Scientist: How does a nanobody grip a patch of strands where greasy side chains lie among charged ones? That is the problem posed by this PilZ domain-containing protein from Lachnospira.

The target sequence is MNLSELITGNMVTLQVPLSDSYHEFNTRIVGKKDGVLILSCVKVAGKNIRMPLDKINIYCQLLNKLYIWRGVKVDTLPLGARVYYRIKDTNLESENYNRRGAYRLPVDEILQLGIYRNGEEQKESVLVKDISESGFAFITNREFKKGDRVRLSYTPEEETFDMHAYIIRSLYNAETGKYSYGCKMPEFDALLGGFIMKEQIRRRKMFA

The starting nanobody is EVQLVESGGGLVQAGGSLRLSCVASGINAGVDNMAWYRQPPGNERDWVATIVLEETDYADSVKGRFTVSRDNAKNTLYLQMNSLEPEDTATYYCWDMLDAIWGQGTLVTVSS

In silico complex, binder last:
Amino acid sequence: MNLSELITGNMVTLQVPLSDSYHEFNTRIVGKKDGVLILSCVKVAGKNIRMPLDKINIYCQLLNKLYIWRGVKVDTLPLGARVYYRIKDTNLESENYNRRGAYRLPVDEILQLGIYRNGEEQKESVLVKDISESGFAFITNREFKKGDRVRLSYTPEEETFDMHAYIIRSLYNAETGKYSYGCKMPEFDALLGGFIMKEQIRRRKMFA
Amino acid sequence: EVQLVESGGGLVQAGGSLRLSCVASGINAGVDNMAWYRQPPGNERDWVATIVLEETDYADSVKGRFTVSRDNAKNTLYLQMNSLEPEDTATYYCWDMLDAIWGQGTLVTVSS
Repeated sequence: MNLSELITGNMVTLQVPLSDSYHEFNTRIVGKKDGVLILSCVKVAGKNIRMPLDKINIYCQLLNKLYIWRGVKVDTLPLGARVYYRIKDTNLESENYNRRGAYRLPVDEILQLGIYRNGEEQKESVLVKDISESGFAFITNREFKKGDRVRLSYTPEEETFDMHAYIIRSLYNAETGKYSYGCKMPEFDALLGGFIMKEQIRRRKMFA
Repeated sequence: EVQLVESGGGLVQAGGSLRLSCVASGINAGVDNMAWYRQPPGNERDWVATIVLEETDYADSVKGRFTVSRDNAKNTLYLQMNSLEPEDTATYYCWDMLDAIWGQGTLVTVSS
């Protein structure tokens, strides 16, 4: 998908590497003309995005597909207390992560996450967004770090899937004050993969 | 090519009012994402107001006195300036965020 195909009102995420973590801003297309986009963004408390913004990744999720444009040059437009972004050249094809990635089964459930600290498991209630054969994503108001070990037990029917993973991506949403985490399971779980495939087929039949 | 033309400037006494206009012309011209700036004599351009979709914002020095608006059917951006002060004396420019272009400016002189 070409970046120029986005339209006013589309929600996107800007990913900015700051220090040892990623900071992400959910923003919206607020202007479009002749291969130029204007984005609105709320300033992160206590920090400004530093110039130049030559290595901004843009994420857009549409219809269960994730589109990623990497290394986008973005001009910062500070206008009073508001910050806007202008992308002068949007002739860029997305990277095709969803065409190579496993299906991500939507979950949208509050589940118990085990997190390991100092060799001890601590449990937290988190919003699990989706699960795939290689990982899962969750949202919480609590800060975790990349490389943290996590465990998720998922019992959608009578079978329990026990997923051991590591946090590989962290995303702060300044609008909600919440963190979104991506986790990778180092080993493929064929039983989980089979369940996800069957569930995907079942859901398609319900909507067809 | 898009062009911006400001008008409505002039000499006004302190406490008076003016309405500035900025007309956008050319192929695909629009006023959806616009800002007003002003350049006082011998100084740099200062941000005055912004309008983006339905959201407006103002510099602290003009809040409550100035109002930005637009008429998309006429491709025209407006700045209503009330309770003018001598410190408001400047050349006023409209700026298009999408095309990154400036108008020619219109001079506002506020006398004591």

Colleague: It must cover the hydrocarbon while leaving the charges water or a partner. All structures and outcomes here are computed, not measured, and real binding may differ. Numbering is sequential along each chain, with no antibody scheme. Each mutant alters the incumbent, the best binder so far.

Scientist: Is the binder improved by Ile27 to Met with Val52 to Ile?

Colleague: It appears not; predicted binding worsens sharply. Ile27 in CDR1 only grazes the target's Lys33, while Val52 in CDR2 rests against its Val30 and Tyr84. The mutant has no reliable placement, so neither mutation can be singled out.

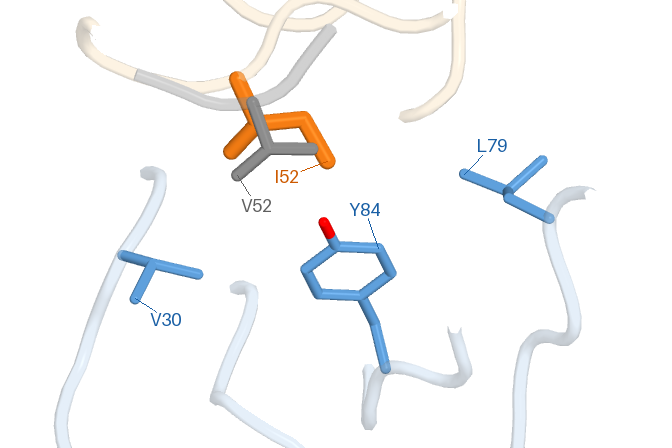
Val52 to Ile near target Val30, Leu79 and Tyr84, with the old side chain gray, the new one orange and target residues blue. Each close-up shows one of several predicted models, with close polar atoms joined by dashes; the description keeps to bonds found in a majority of the models.

Scientist: True or false: Ala29 to Lys with Asp57 to Asn weakens binding.

Colleague: True, it is predicted to be far weaker, with no dependable pose. Asn cannot keep the salt bridge between CDR2's Asp57 and target Arg82, and the new CDR1 lysine puts positive charge near target Lys33. Either could hurt.

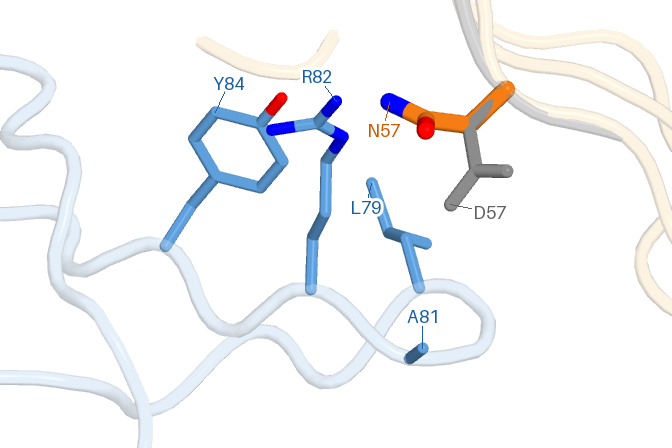
Asp57 to Asn, laid onto the earlier design's pose, near target Leu79, Arg82 and Tyr84.

Scientist: Would Ala100 to Leu make a stronger or a weaker candidate?

Colleague: Stronger, the model suggests, and it becomes the incumbent. In CDR3, Ala100 hardly reaches target Arg86, whereas Leu lies against it. The binder's Met97 also gains target Leu77, and its Leu98 gains a backbone hydrogen bond to Arg86. The larger side chain may help seat the whole loop.

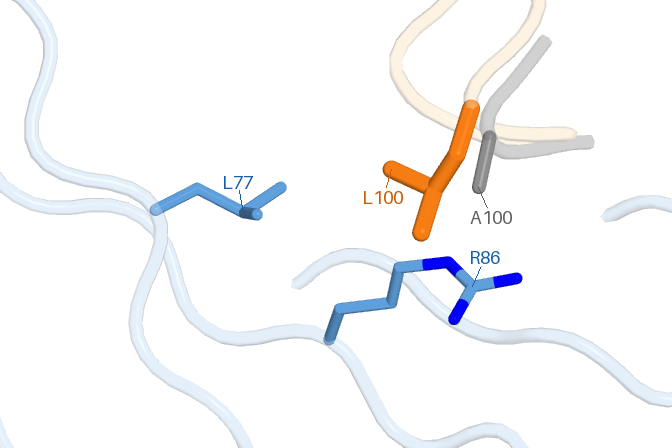
Ala100 to Leu beside target Leu77 and Arg86.

Scientist: Does it bind better with Leu100 to Tyr?

Colleague: No, far worse in the prediction. Tyr keeps target Arg86 and adds Leu77, but the binder's Met97 loses Leu77 and its Asn28 loses a hydrogen bond to target Asp34. The ring probably makes room at its neighbours' expense.

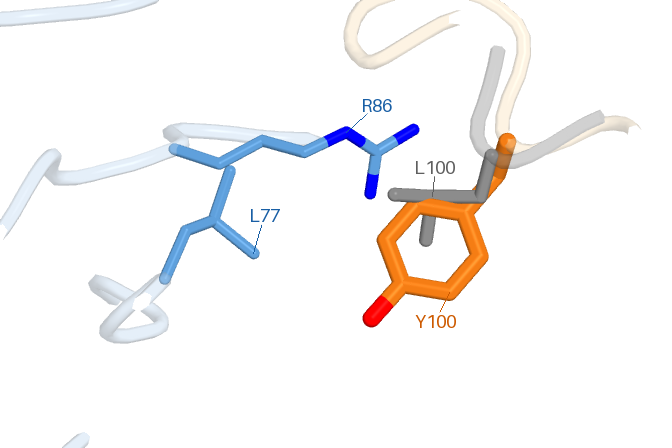
Leu100 to Tyr beside target Leu77 and Arg86.

Scientist: Does the Ile27 to Val mutant hold on more tightly?

Colleague: Seemingly not; its modelled grip stays similar, and the incumbent stands. Both residues merely brush target Lys33, so trimming a carbon presumably costs little.

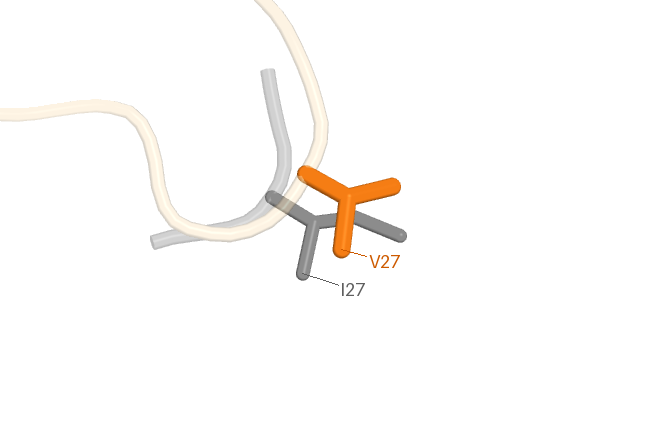
Ile27 to Val, with no target residue close enough to be drawn.

Scientist: Gly30 to Asn with Leu98 to Phe would impair recognition. True?

Colleague: Not true; predicted recognition improves, and both are carried forward. In CDR3, Phe98 keeps leucine's contacts with target Lys32, Lys33, Val36, Ile38 and Arg86, and adds Gly31. Asn30 in CDR1 just skims Lys33, where Gly made no lasting contact. The binder's Asn28 settles against target Asp34, though it and Asp99 each lose a contact with Lys33. A flat ring plausibly suits the exposed strand and lysine stems, but the pair shares the credit.

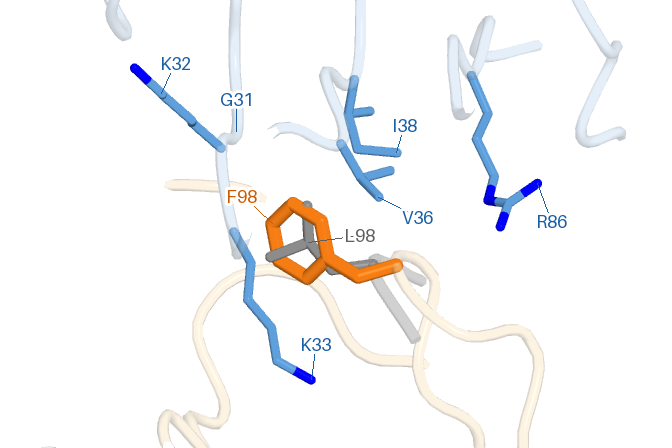
Leu98 to Phe among target Gly31, Lys32, Lys33, Val36, Ile38 and Arg86.

Scientist: Is the binder improved by Asn33 to Tyr with Leu100 to Tyr?

Colleague: It appears not; computed binding falls steeply. In CDR1, Tyr33 keeps asparagine's hydrogen bond to the backbone of target Val30 and covers Val30 and Gly31. The binder's Val52 and Leu53 lose Val30, and Leu53 also loses target Thr8. Tyr100 touches the same residues as Leu, but was already harmful alone, so Tyr33 may be blameless.

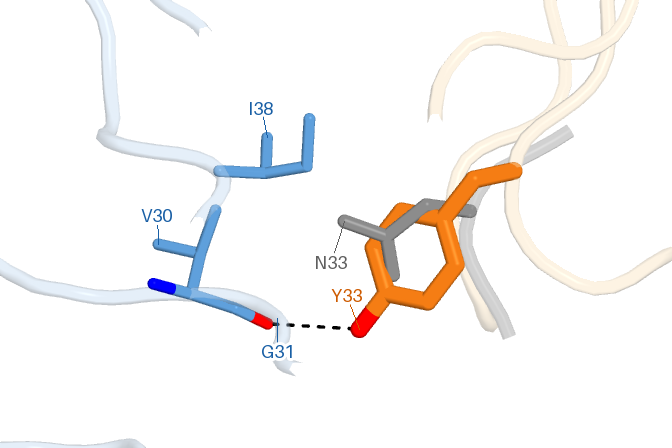
Asn33 to Tyr beside target Val30, Gly31 and Ile38.

Scientist: True or false: Leu53 to Asn with Asp99 to Thr weakens binding.

Colleague: False; predicted binding barely shifts, and neither is kept. In CDR2, Asn53 trades packing against target Thr8 and Val30 for a hydrogen bond to Val30's backbone, which the binder's Asn33 loses. In CDR3, Thr99 gives up the salt bridge to target Lys33 and only grazes Arg86. That bridge looks dispensable, unless the effects cancel.

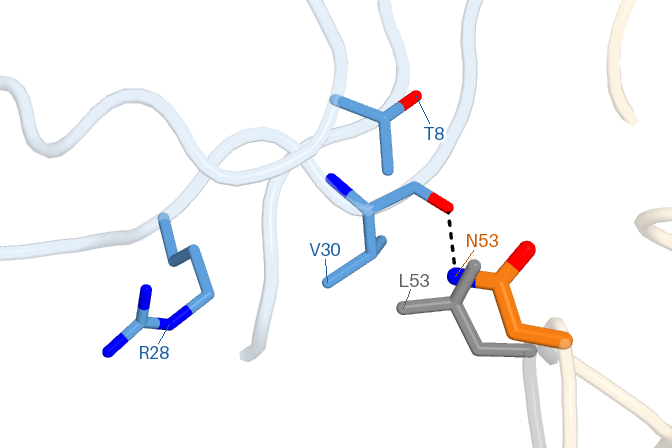
Leu53 to Asn near target Thr8, Arg28 and Val30.

Scientist: Would Asn33 to Tyr with Ala35 to Leu be stronger or weaker?

Colleague: Much weaker, it seems, as the model finds no convincing pose. Asn33 bonds to the backbone of target Val30, and Ala35 in CDR1 lightly touches target Leu79. Enlarging both may overcrowd this face.

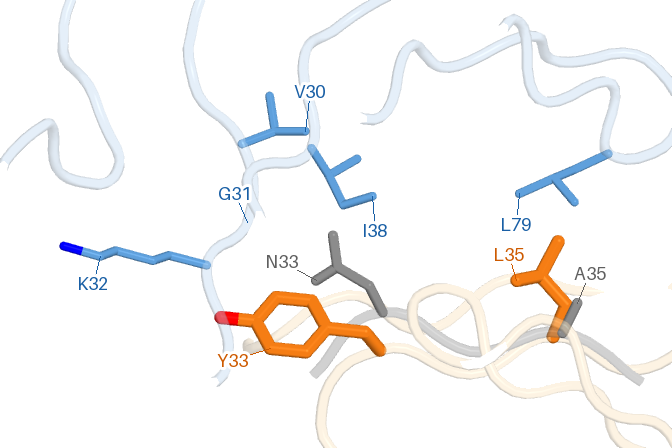
Asn33 to Tyr and Ala35 to Leu near target Val30, Gly31, Ile38 and Leu79.

Scientist: Does it bind better with Val52 to Lys and Trp95 to Tyr?

Colleague: No, it is predicted to be far worse. Lys52 abandons target Val30 and Tyr84. In CDR3, Trp95 covers target Leu77 and Leu79, while the smaller Tyr scarcely reaches Leu77. The binder's Asn33 also loses its hydrogen bond, and its Met97 loses Tyr84. Both mutations probably leave greasy surface uncovered.

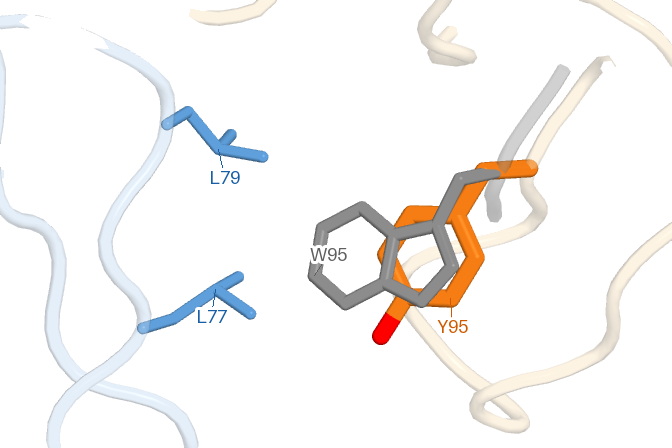
Trp95 to Tyr beside target Leu77 and Leu79.

Scientist: Does the mutant with Asn33 to Asp and Asp99 to Glu hold on more tightly?

Colleague: Seemingly not; its expected grip loosens drastically, and no pose is trustworthy. Asp33 cannot donate a hydrogen bond to target Val30's backbone as Asn can, and may bury a charge. Glu99 lengthens the side chain that pairs with target Lys33. I suspect Asp33, but the two come together.

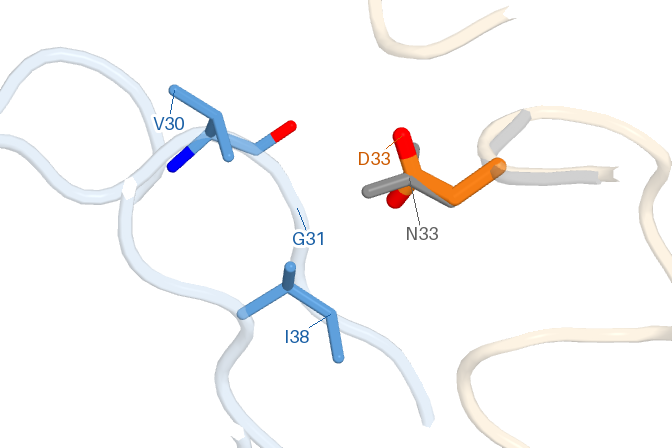
Asn33 to Asp, laid onto the earlier design's pose, near target Val30, Gly31 and Ile38.

Scientist: Val52 to Leu would impair recognition. True?

Colleague: True, predicted recognition suffers. Leu keeps target Tyr84 but loses Val30. Both side chains are hydrophobic, so valine's compact shape probably fits better.

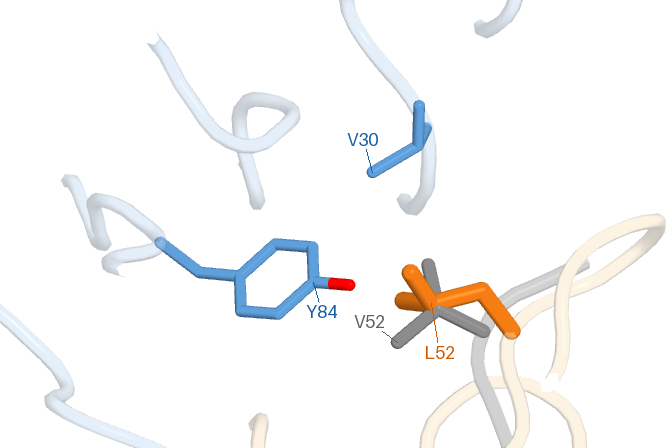
Val52 to Leu beside target Val30 and Tyr84.

Scientist: Is the binder improved by Asn33 to Phe with Asp99 to Thr?

Colleague: It appears so in the model, and this becomes the incumbent. Phe33 exchanges the hydrogen bond for packing over target Val30, Gly31 and Ile38, while the binder's Val52 and Leu53 withdraw from Val30 and Leu53 leaves target Thr8. Thr99 again drops the salt bridge. Since Thr99 brought no gain alongside Asn53, the ring is the likelier cause, though it is not isolated.

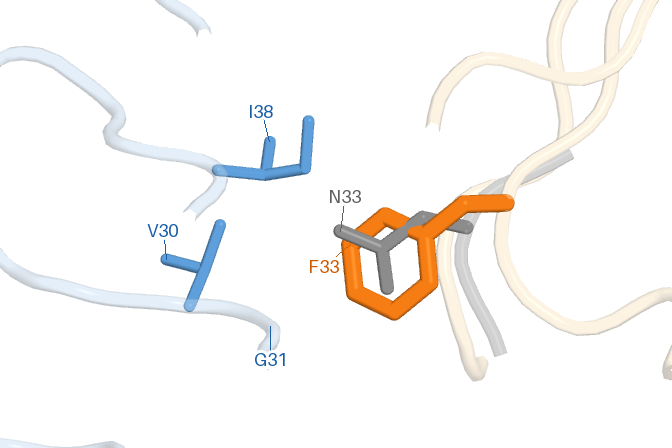
Asn33 to Phe beside target Val30, Gly31 and Ile38.

Scientist: True or false: Asn28 to Gly with Phe33 to Asn weakens binding.

Colleague: True, it is computed to be weaker. Asn33 restores its hydrogen bond and the CDR2 contacts return, but the ring's packing goes. Gly28 in CDR1 forfeits the hydrogen bond to target Asp34, and the binder's Met97 loses a backbone bond to target Arg86. Either mutation could be responsible.

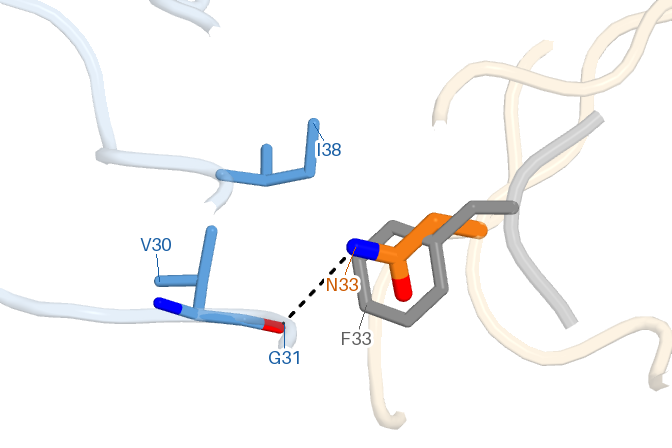
Phe33 to Asn beside target Val30, Gly31 and Ile38.

Scientist: Would Phe98 to Ile be stronger or weaker?

Colleague: Far weaker, the prediction says, with no credible pose. Phe98 spans target Gly31 to Lys33, Val36 and Ile38. Leu also sat well here in earlier designs, so greasiness alone seems insufficient; isoleucine's branch next to the backbone may spoil the fit.

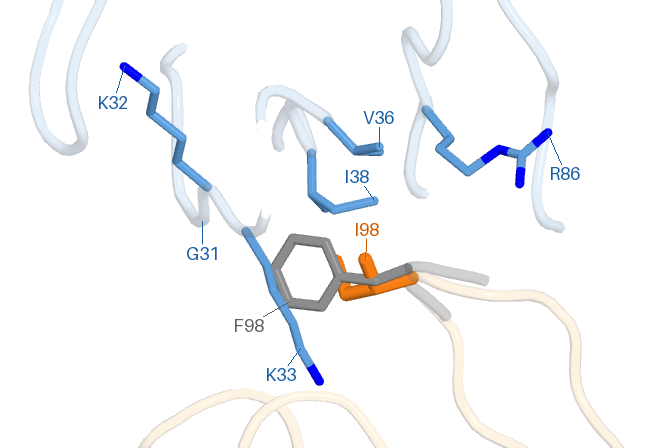
Phe98 to Ile among target Gly31, Lys32, Lys33, Val36, Ile38 and Arg86.

Scientist: Does it bind better with Asn28 to Gly and Phe98 to Ile?

Colleague: No, far worse as modelled, and again without a settled pose. Gly removes the side chain that bonds to target Asp34, but Ile98 alone does comparable damage, so this says little about position 28.

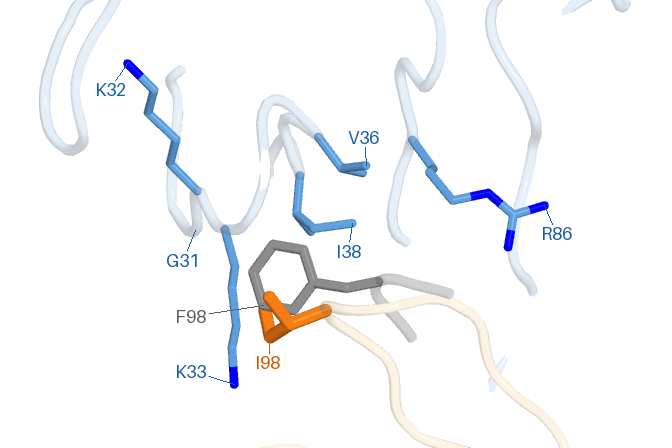
Phe98 to Ile near target Gly31, Lys32, Lys33, Val36, Ile38 and Arg86.

Scientist: Does the mutant with Leu53 to Lys and Phe98 to Gln hold on more tightly?

Colleague: Seemingly not; its predicted grip loosens greatly, and its placement is uncertain. Leu53 now only brushes target Val30, so I suspect polar Gln, a poor cover for target Val36 and Ile38, though the added charge could contribute.

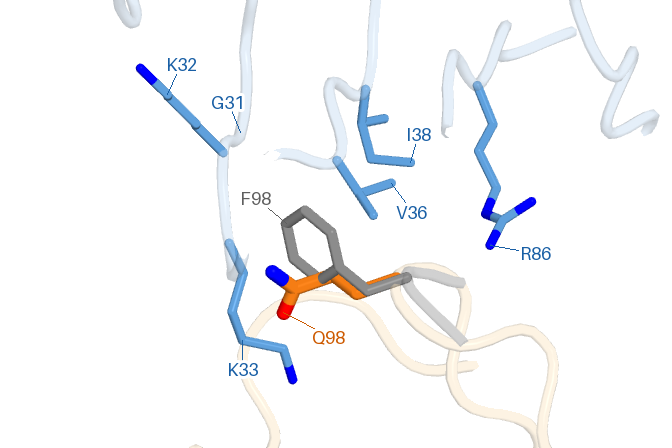
Phe98 to Gln, laid onto the earlier design's pose, near target Gly31, Lys32, Lys33, Val36, Ile38 and Arg86.

Scientist: Which design is best overall?

Colleague: The one carrying Gly30 to Asn, Asn33 to Phe, Leu98 to Phe, Asp99 to Thr and Ala100 to Leu. It has a confidently modelled interface and is predicted to bind far better than the start.

Its sequence is EVQLVESGGGLVQAGGSLRLSCVASGINANVDFMAWYRQPPGNERDWVATIVLEETDYADSVKGRFTVSRDNAKNTLYLQMNSLEPEDTATYYCWDMFTLIWGQGTLVTVSS

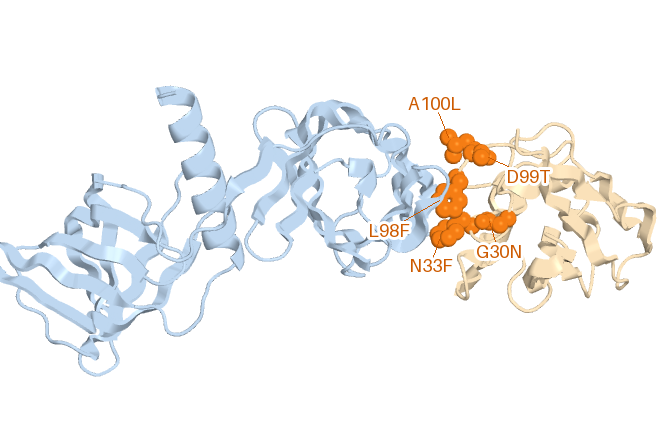
The final complex, with the target pale blue, the binder pale orange and side chains that differ from the start as orange spheres.

Scientist: What does this target want from a binder?

Colleague: The predictions favor well-shaped hydrophobic cover. The binder's Phe33 and Phe98 lie over the target's Val30 to Lys33 stretch and Ile38. Its Trp95 and Met97 meet target Leu77, while Met97 and framework Tyr37, Trp47 and CDR2's Thr50 surround target Leu79. Compact Val52 suits target Tyr84, and mid-sized Leu100 suits Arg86. Hydrogen bonds run from the binder's Asn28 to target Asp34, and from the backbone at 97 and 98 to Arg86, while the salt bridge from position 99 seems optional.

The predictions disfavor Ile at binder position 98, Tyr at 100 and Leu at 52. Less certainly, because these come in pairs, they argue against charge at 33 or 52, a smaller ring at 95 and a polar side chain at 98.